# Side-chain changes in an antibody against a CBS domain protein

The target, a CBS domain-containing protein from Rhizobiaceae: MLVKDVMSAQIVTVSPNDTAQSAARLMLETEVGALPVEVPGVGAIVGIITDRDIVVSVLGRGHSTSMAIAEFMTVSPEVCNEGDDTAMVAARMRELGVRRLVVVNDDRRVVGIVSLVDIPTERPATEERQ

The starting antibody Fv: VH: EVQLQQSGPELVKPGASVKISCKASGYTFTDYYMNWVKQSHGKNLEWIGLIDADDGDTRYNQKFKGKATLTVDKSSRTAYMELLSLTSEDSAVYYCARNLITQRKFDVWGAGTTVTVSS VL: DIQMTQTTSSLSASLGDRVTISCRASQDLLFLLHWYQQKPDGTVNLLIFYIPLLQSGVPSRFSGSGSGTDYSLTISNLEQEDIATYFCQQTLSFPYTFGGGTKLEIK

Computed backbone of the complex, before any changes:
Amino acid sequence: MLVKDVMSAQIVTVSPNDTAQSAARLMLETEVGALPVEVPGVGAIVGIITDRDIVVSVLGRGHSTSMAIAEFMTVSPEVCNEGDDTAMVAARMRELGVRRLVVVNDDRRVVGIVSLVDIPTERPATEERQ
Amino acid sequence: EVQLQQSGPELVKPGASVKISCKASGYTFTDYYMNWVKQSHGKNLEWIGLIDADDGDTRYNQKFKGKATLTVDKSSRTAYMELLSLTSEDSAVYYCARNLITQRKFDVWGAGTTVTVSS
Amino acid sequence: DIQMTQTTSSLSASLGDRVTISCRASQDLLFLLHWYQQKPDGTVNLLIFYIPLLQSGVPSRFSGSGSGTDYSLTISNLEQEDIATYFCQQTLSFPYTFGGGTKLEIK
Repeated sequence: MLVKDVMSAQIVTVSPNDTAQSAARLMLETEVGALPVEVPGVGAIVGIITDRDIVVSVLGRGHSTSMAIAEFMTVSPEVCNEGDDTAMVAARMRELGVRRLVVVNDDRRVVGIVSLVDIPTERPATEERQ
Repeated sequence: EVQLQQSGPELVKPGASVKISCKASGYTFTDYYMNWVKQSHGKNLEWIGLIDADDGDTRYNQKFKGKATLTVDKSSRTAYMELLSLTSEDSAVYYCARNLITQRKFDVWGAGTTVTVSS
Repeated sequence: DIQMTQTTSSLSASLGDRVTISCRASQDLLFLLHWYQQKPDGTVNLLIFYIPLLQSGVPSRFSGSGSGTDYSLTISNLEQEDIATYFCQQTLSFPYTFGGGTKLEIK
């Protein structure tokens, strides 16, 4: 089973200088809970932001919704390829302690996000580490 | 105002140990790693290691394992580095520097603590 | 360990000049390359992180660029306060490592 078979297809990204509010609006409009963060001009994927990051790291800490994504994003240098095997990617995510990876194609362009919970496992979910 | 206040200069004899401190203020101490950096002869910077201010978990540069011990006291928001079995090679300026645990940039540094080892 | 090399150890320039300080890594750093300024009094400031991103409060005359193994810091329109030593740093993998520094003097 390949990553592209289970990933959320997504080509929309945000930049580190975008605000928490603009990211939240984009999540609403595109009906997603996570967005890849990409440095304009360089094309580097630097992280992922989630709706939970906005709730916890911005609102929960009393910061303005105009806070730049660069100030609260989780830096994630690791990506996977859409053609990678899902069992190997799941093992890699568990080793790294992450729940999501940005998915790229062979040209290193963003094509989606894969979540650990979307990869089939033979164990009950309650035995997995979060 | 975010600040890292380091303890004053230390003059110590070879074979002794020294413990230097880095007191944090103006931010949530437990959200950050505290890093320690050695600067020799006013030039070379070497990363010693880091400590998670929340649970005390550490990572060391292998070069400094057995030389440096990192600890934190959450109640006083203070990080400590103890240097053991001092030699003249340990004479340096030592910096603390923080990074948010979800990021990797060292955005705030202490002013440095000079350690001089002389007989 | 990832080796970081700044081949120019010192550099002299005039007020108003544009200077470029180079940093080379022994492997691709992805985006995990930062620049620090150490003032003569020992004060260390973050200038640039993740290659081109400017730290809050840093003047726009500082800029960073590069990819792969080759990176540079550019200072345009030099000012007296820019007298300092500049270090690059990688944080891709442990142990984190720094370049040897480039000391900038105003002549």

The site centered on a target loop running from M73 to P77. Around it lay the nonpolar P16, V39, V42, I45 and V46, and the helical residues R61 and A70.

Antibody residues are marked heavy or light, and unmarked residues belong to the target. Numbering is sequential along each chain and follows no antibody scheme. All structures and binding outcomes came from computed predictions rather than measurements. Each mutant was compared with the baseline, the best design up to that point.

## Heavy CDR3 and the target loop

The first change was heavy R104Y, at an arginine that lay against P77. With this change, the antibody was predicted to bind more tightly, and the mutant became the baseline. The tyrosine rested on V75 instead. An aromatic ring probably suited this nonpolar surface better than a flexible, charged side chain.

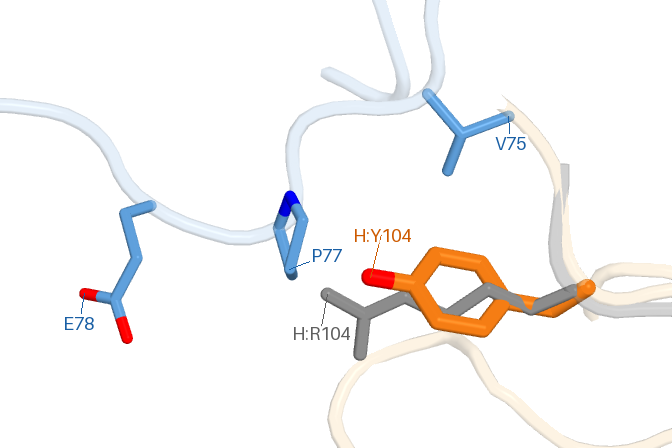
Heavy R104Y near V75, P77 and E78, with the old side chain in gray, the new one in orange and target residues in blue. Each close-up shows one of several predicted models, with close polar atoms joined by dashes; the text follows the consensus of the predictions, so the two can differ.

Heavy T102K replaced a threonine that touched T74 and shared a backbone hydrogen bond with V75. Predicted binding was about the same, and the baseline was kept. The lysine preserved both interactions, reached Q130 and formed a salt bridge with D53. The cost of immobilizing and desolvating a long, charged side chain may have offset these gains.

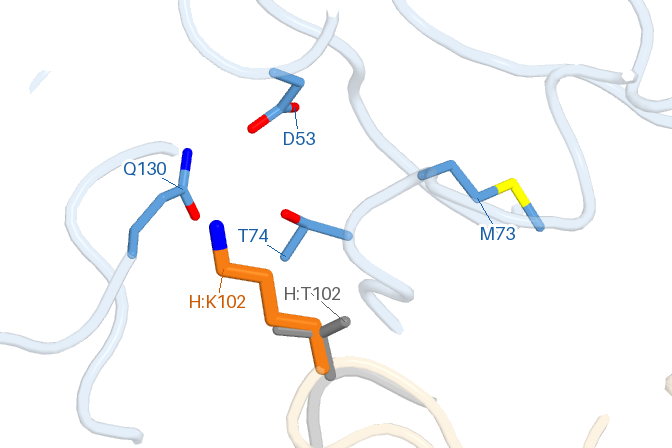
Heavy T102K with D53, M73, T74 and Q130.

## The light-chain loops and heavy CDR3 around V75

Light F31W enlarged a ring that lay against V46, V75, S76 and P77. Predicted affinity fell, and the change was dropped. The tryptophan kept those neighbors and hydrogen-bonded to the backbone of I45, but light L32 lost contact with P77. The bulkier ring may have disturbed the packing beside it.

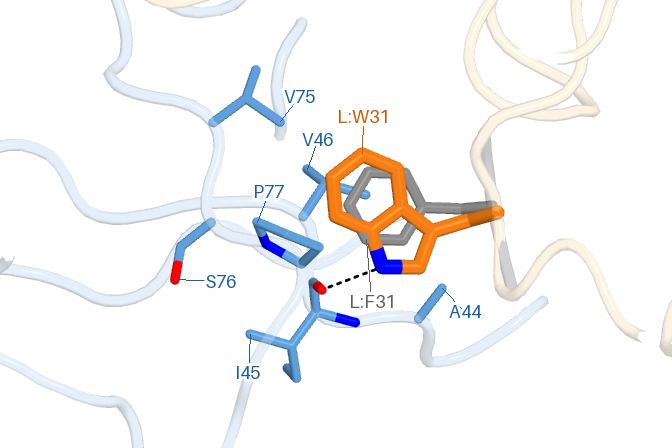
Light F31W with I45, V46 and the V75 to P77 stretch.

Heavy Q103M + light F31H changed the same phenylalanine along with a glutamine that touched V75 and hydrogen-bonded to the backbone of A70 and M73. This mutant was expected to bind far more weakly than the baseline and was set aside. It could not be placed reliably on the target. Methionine lacks the glutamine's amide, and histidine is more polar than phenylalanine, so either change could have been responsible.

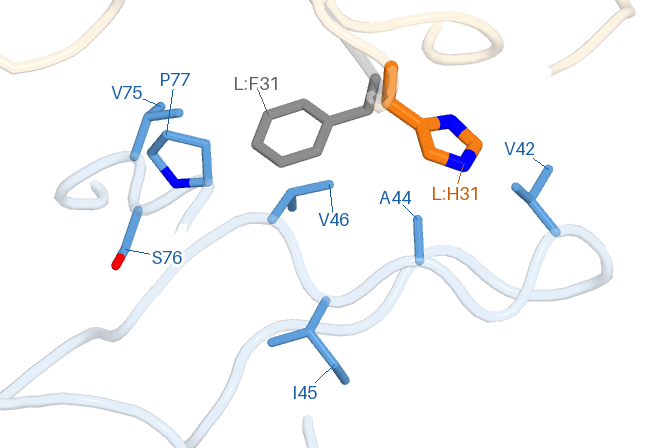
Light F31H, with the mutant superimposed on the earlier design's pose, near V46, V75, S76 and P77.

Heavy M34I + light Y50I altered a methionine with no consistent target contact and a tyrosine that met M73 and V75. The mutant ranked above the baseline in predicted binding, and both changes were carried forward. Light I50 touched V46 and V75, while heavy I34 remained outside the interface. A branched aliphatic group plausibly fitted well against the valines, although neither change was tested alone.

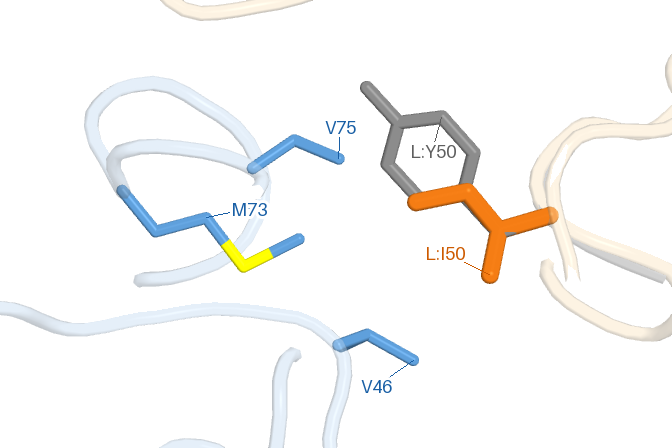
Light Y50I with V46, M73 and V75.

## The heavy-chain loops and neighboring light-chain residues

Heavy T102G removed the side chain that leaned on T74. The computed comparison favored the baseline by a wide margin, so threonine stayed. Glycine kept the backbone bond to V75 but lost T74. Elsewhere, heavy T28 left R61, light F31 exchanged S76 for A44, and light P52 gained V39. Lost packing and a more flexible loop were both plausible causes.

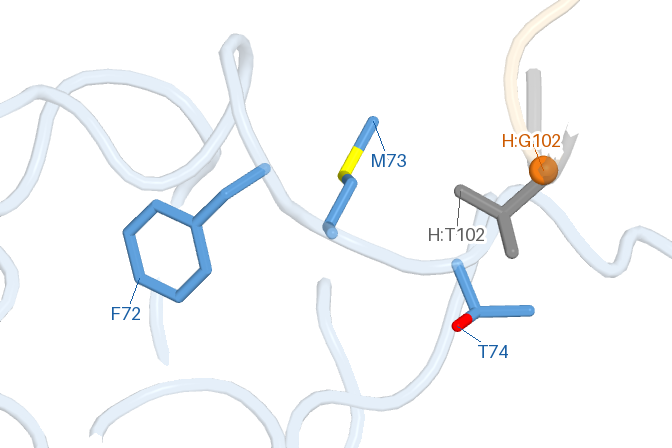
Heavy T102G with F72, M73 and T74.

Heavy T102K was then made on the current baseline, again replacing the threonine beside T74. This time the antibody was predicted to bind far more loosely, and the change was rejected. The lysine again bridged to D53 and kept the threonine's contacts, but light F31 lost V75 and S76, and light L53 lost V39. Its effect apparently depended on the surrounding sequence, and the salt bridge brought no net benefit in either setting.

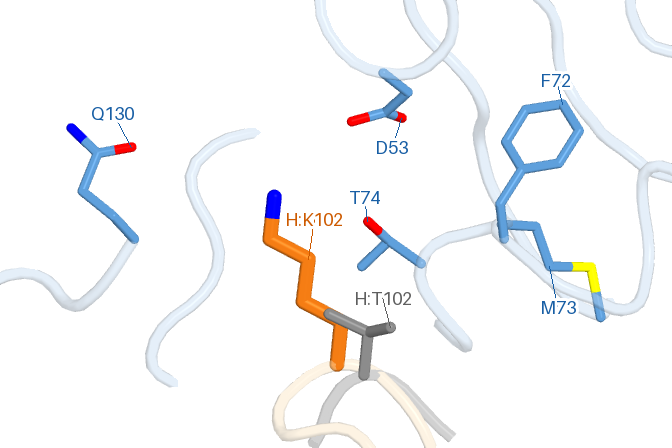
Heavy T102K with D53, the F72 to T74 stretch and Q130.

Heavy D31S + light F31W replaced the aspartate that formed a salt bridge with R61 and the phenylalanine that spanned V46 and the target loop. Modelled binding was much weaker, and neither change was kept. The serine made a hydrogen bond to R61, heavy T28 lost that arginine, and the tryptophan moved to V42 and A44. Tryptophan had already been unfavorable alone, and losing the charge pair may have added to the cost.

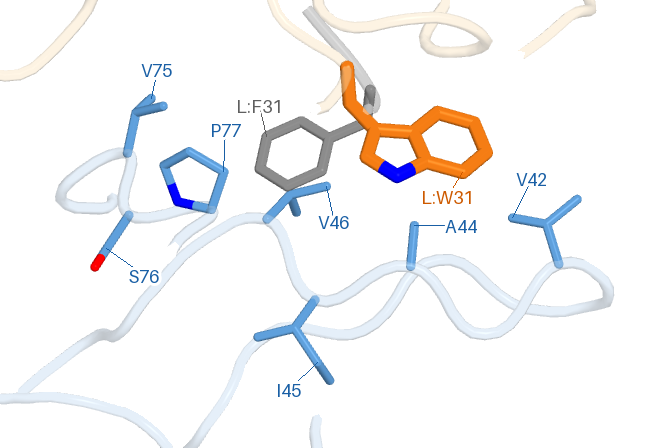
Light F31W with V42, A44, V46 and the V75 to P77 stretch.

Heavy Q103N shortened the glutamine that touched V75 and bonded to the backbone of A70 and M73. Predicted affinity dropped sharply, and the baseline stood. No dependable bound arrangement emerged. Asparagine carries the same amide on a side chain one methylene shorter, which suggested that reach mattered here as well as chemistry.

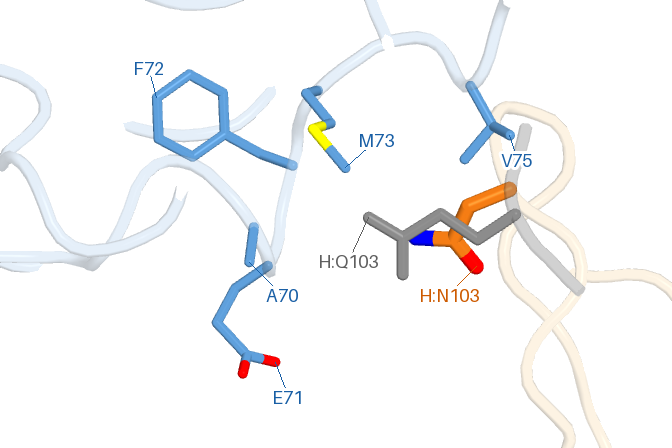
Heavy Q103N with the A70 to M73 stretch and V75.

Heavy Y104R restored the original arginine in place of the tyrosine on V75. The mutant was expected to bind far more weakly than the baseline, so tyrosine remained. The arginine only grazed V75 and E78. Light F31 gave up V46 and V75 for A44, and heavy T28 lost R61. The tyrosine may therefore have helped to seat both chains.

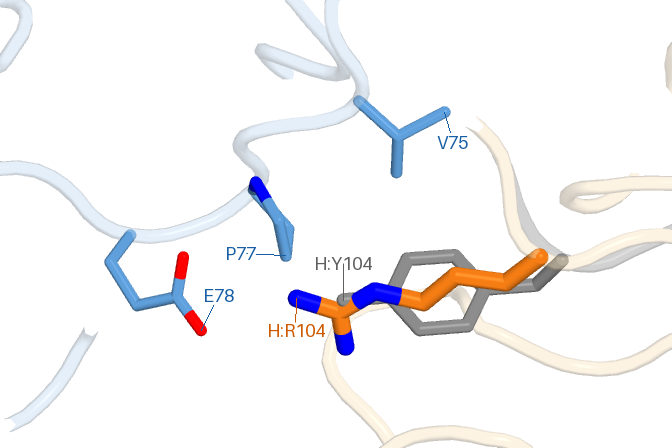
Heavy Y104R with V75, P77 and E78.

Heavy Y104D + light Q55Y changed that tyrosine on V75 together with a glutamine that brushed E71. The mutant ranked far below the baseline in predicted binding and was discarded. The aspartate scarcely reached V75, and light Y55 remained marginal at E71. Light F31 and heavy T28 shifted as in the preceding mutant, while heavy D31 added packing against R61 and light L30 against P77. A short, charged group beside a valine was the likelier cause, though the two changes were not separated.

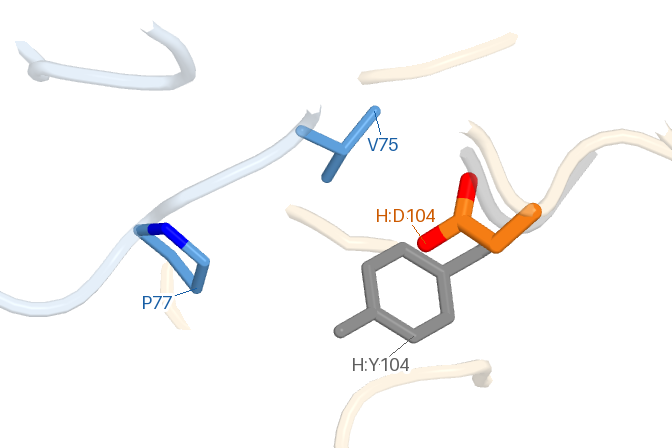
Heavy Y104D with V75 and P77.

## Heavy CDR1 and light CDR2

Heavy T28Y replaced a threonine that rested against R61. The computed comparison gave the advantage to the mutant, which became the baseline. The tyrosine had the same partner, so the contacts alone did not explain the gain. Its ring may have offered the arginine a broader surface or a cation–π interaction.

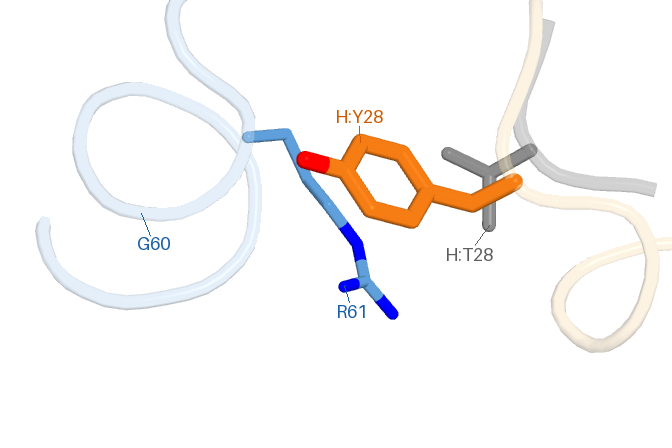
Heavy T28Y with G60 and R61.

Light I51D introduced a charge at an isoleucine with no persistent target contact. The antibody was then predicted to bind more loosely, and isoleucine was retained. The aspartate did not engage the target either, yet light F31 left V46, V75 and S76 for A44, and light L30 gained P77. The effect was presumably indirect, perhaps through the shape of the light-chain loops.

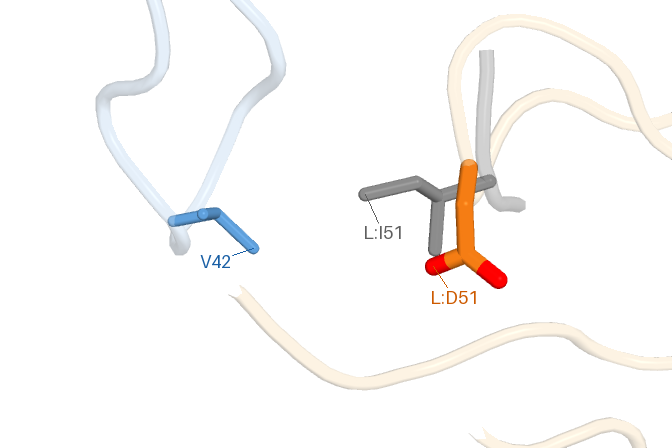
Light I51D with V42.

## Both chains along the target loop

Heavy Y104M + light L53P replaced the tyrosine on V75 and a leucine that touched P16 and V39. Predicted binding was much weaker, and the pair was dropped. The methionine still met V75, but the proline touched A70 instead of the leucine's partners. Light F31 and light L30 shifted as they had with light I51D. Loss of the ring, loss of the leucine or proline's backbone constraint could each have contributed.

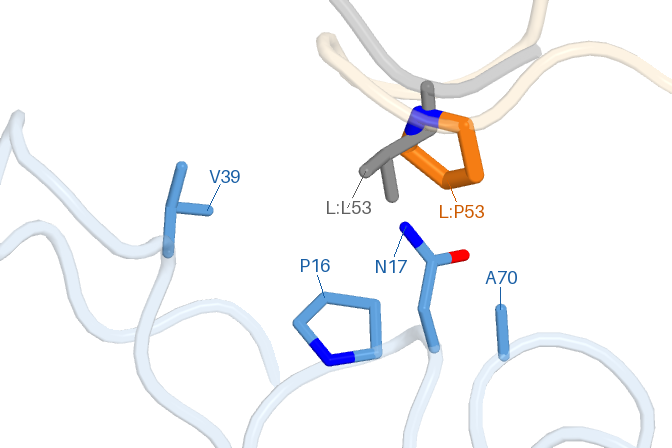
Light L53P with P16, N17, V39 and A70.

Heavy T102G was repeated with heavy Y28 present, again removing the side chain against T74. Predicted affinity was reduced, though less severely than before, and the baseline was kept. The backbone bond to V75 survived and light P52 gained V39. Only the T74 contact was lost, which supported a role for the threonine side chain itself.

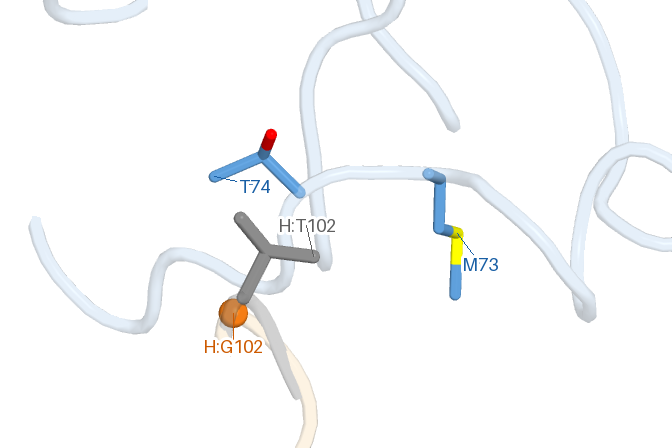
Heavy T102G with M73 and T74.

Heavy Y104E + light L32I changed the tyrosine on V75 and a leucine on P77. The mutant was expected to bind far more weakly than the baseline and was not adopted. The isoleucine kept P77, but the glutamate hardly met V75. Light F31 moved from V46, V75 and S76 to V42 and A44, and light P52 gained V39. This resembled the other charged replacements at heavy 104, although a contribution from light L32I could not be excluded.

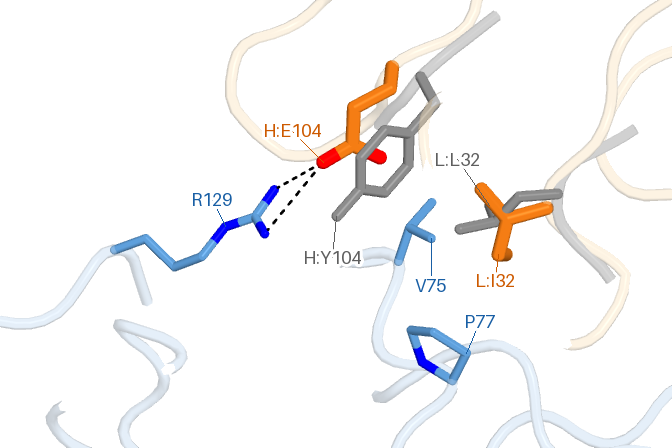
Heavy Y104E + light L32I with V75, P77 and R129.

## The whole interface

The best design carried heavy T28Y + heavy M34I + heavy R104Y + light Y50I. It was predicted to bind far better than the starting antibody, and its interface was modelled with confidence.

Its sequence: VH: EVQLQQSGPELVKPGASVKISCKASGYYFTDYYINWVKQSHGKNLEWIGLIDADDGDTRYNQKFKGKATLTVDKSSRTAYMELLSLTSEDSAVYYCARNLITQYKFDVWGAGTTVTVSS VL: DIQMTQTTSSLSASLGDRVTISCRASQDLLFLLHWYQQKPDGTVNLLIFIIPLLQSGVPSRFSGSGSGTDYSLTISNLEQEDIATYFCQQTLSFPYTFGGGTKLEIK

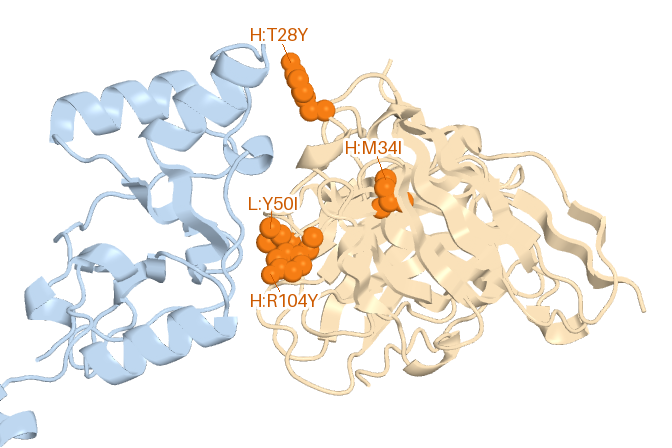
The final complex, with the target in pale blue, the antibody in pale orange and the side chains that differ from the start as orange spheres.

The predictions favored nonpolar packing around V46, V75 and P77, supplied by tyrosine at heavy 104, phenylalanine at light 31, leucine at light 32 and isoleucine at light 50, the last introduced only together with heavy M34I. Light P52 and light L53 extended this surface to V42, P16 and V39.

Along the target backbone, they favored threonine at heavy 102 and the full reach of glutamine at heavy 103. At R61, the preferred arrangement was an aromatic ring at heavy 28 beside the acidic heavy D31. The final model also paired heavy K105 with E71 and set light F49 against A70, though neither position was varied.

The predictions argued against charge at heavy 104 or light 51, glycine or lysine at heavy 102, a shorter amide at heavy 103, and a larger ring at light 31. An added hydrogen bond or salt bridge did not by itself improve predicted binding, and mutants that drew light F31 away from V75 consistently fared worse.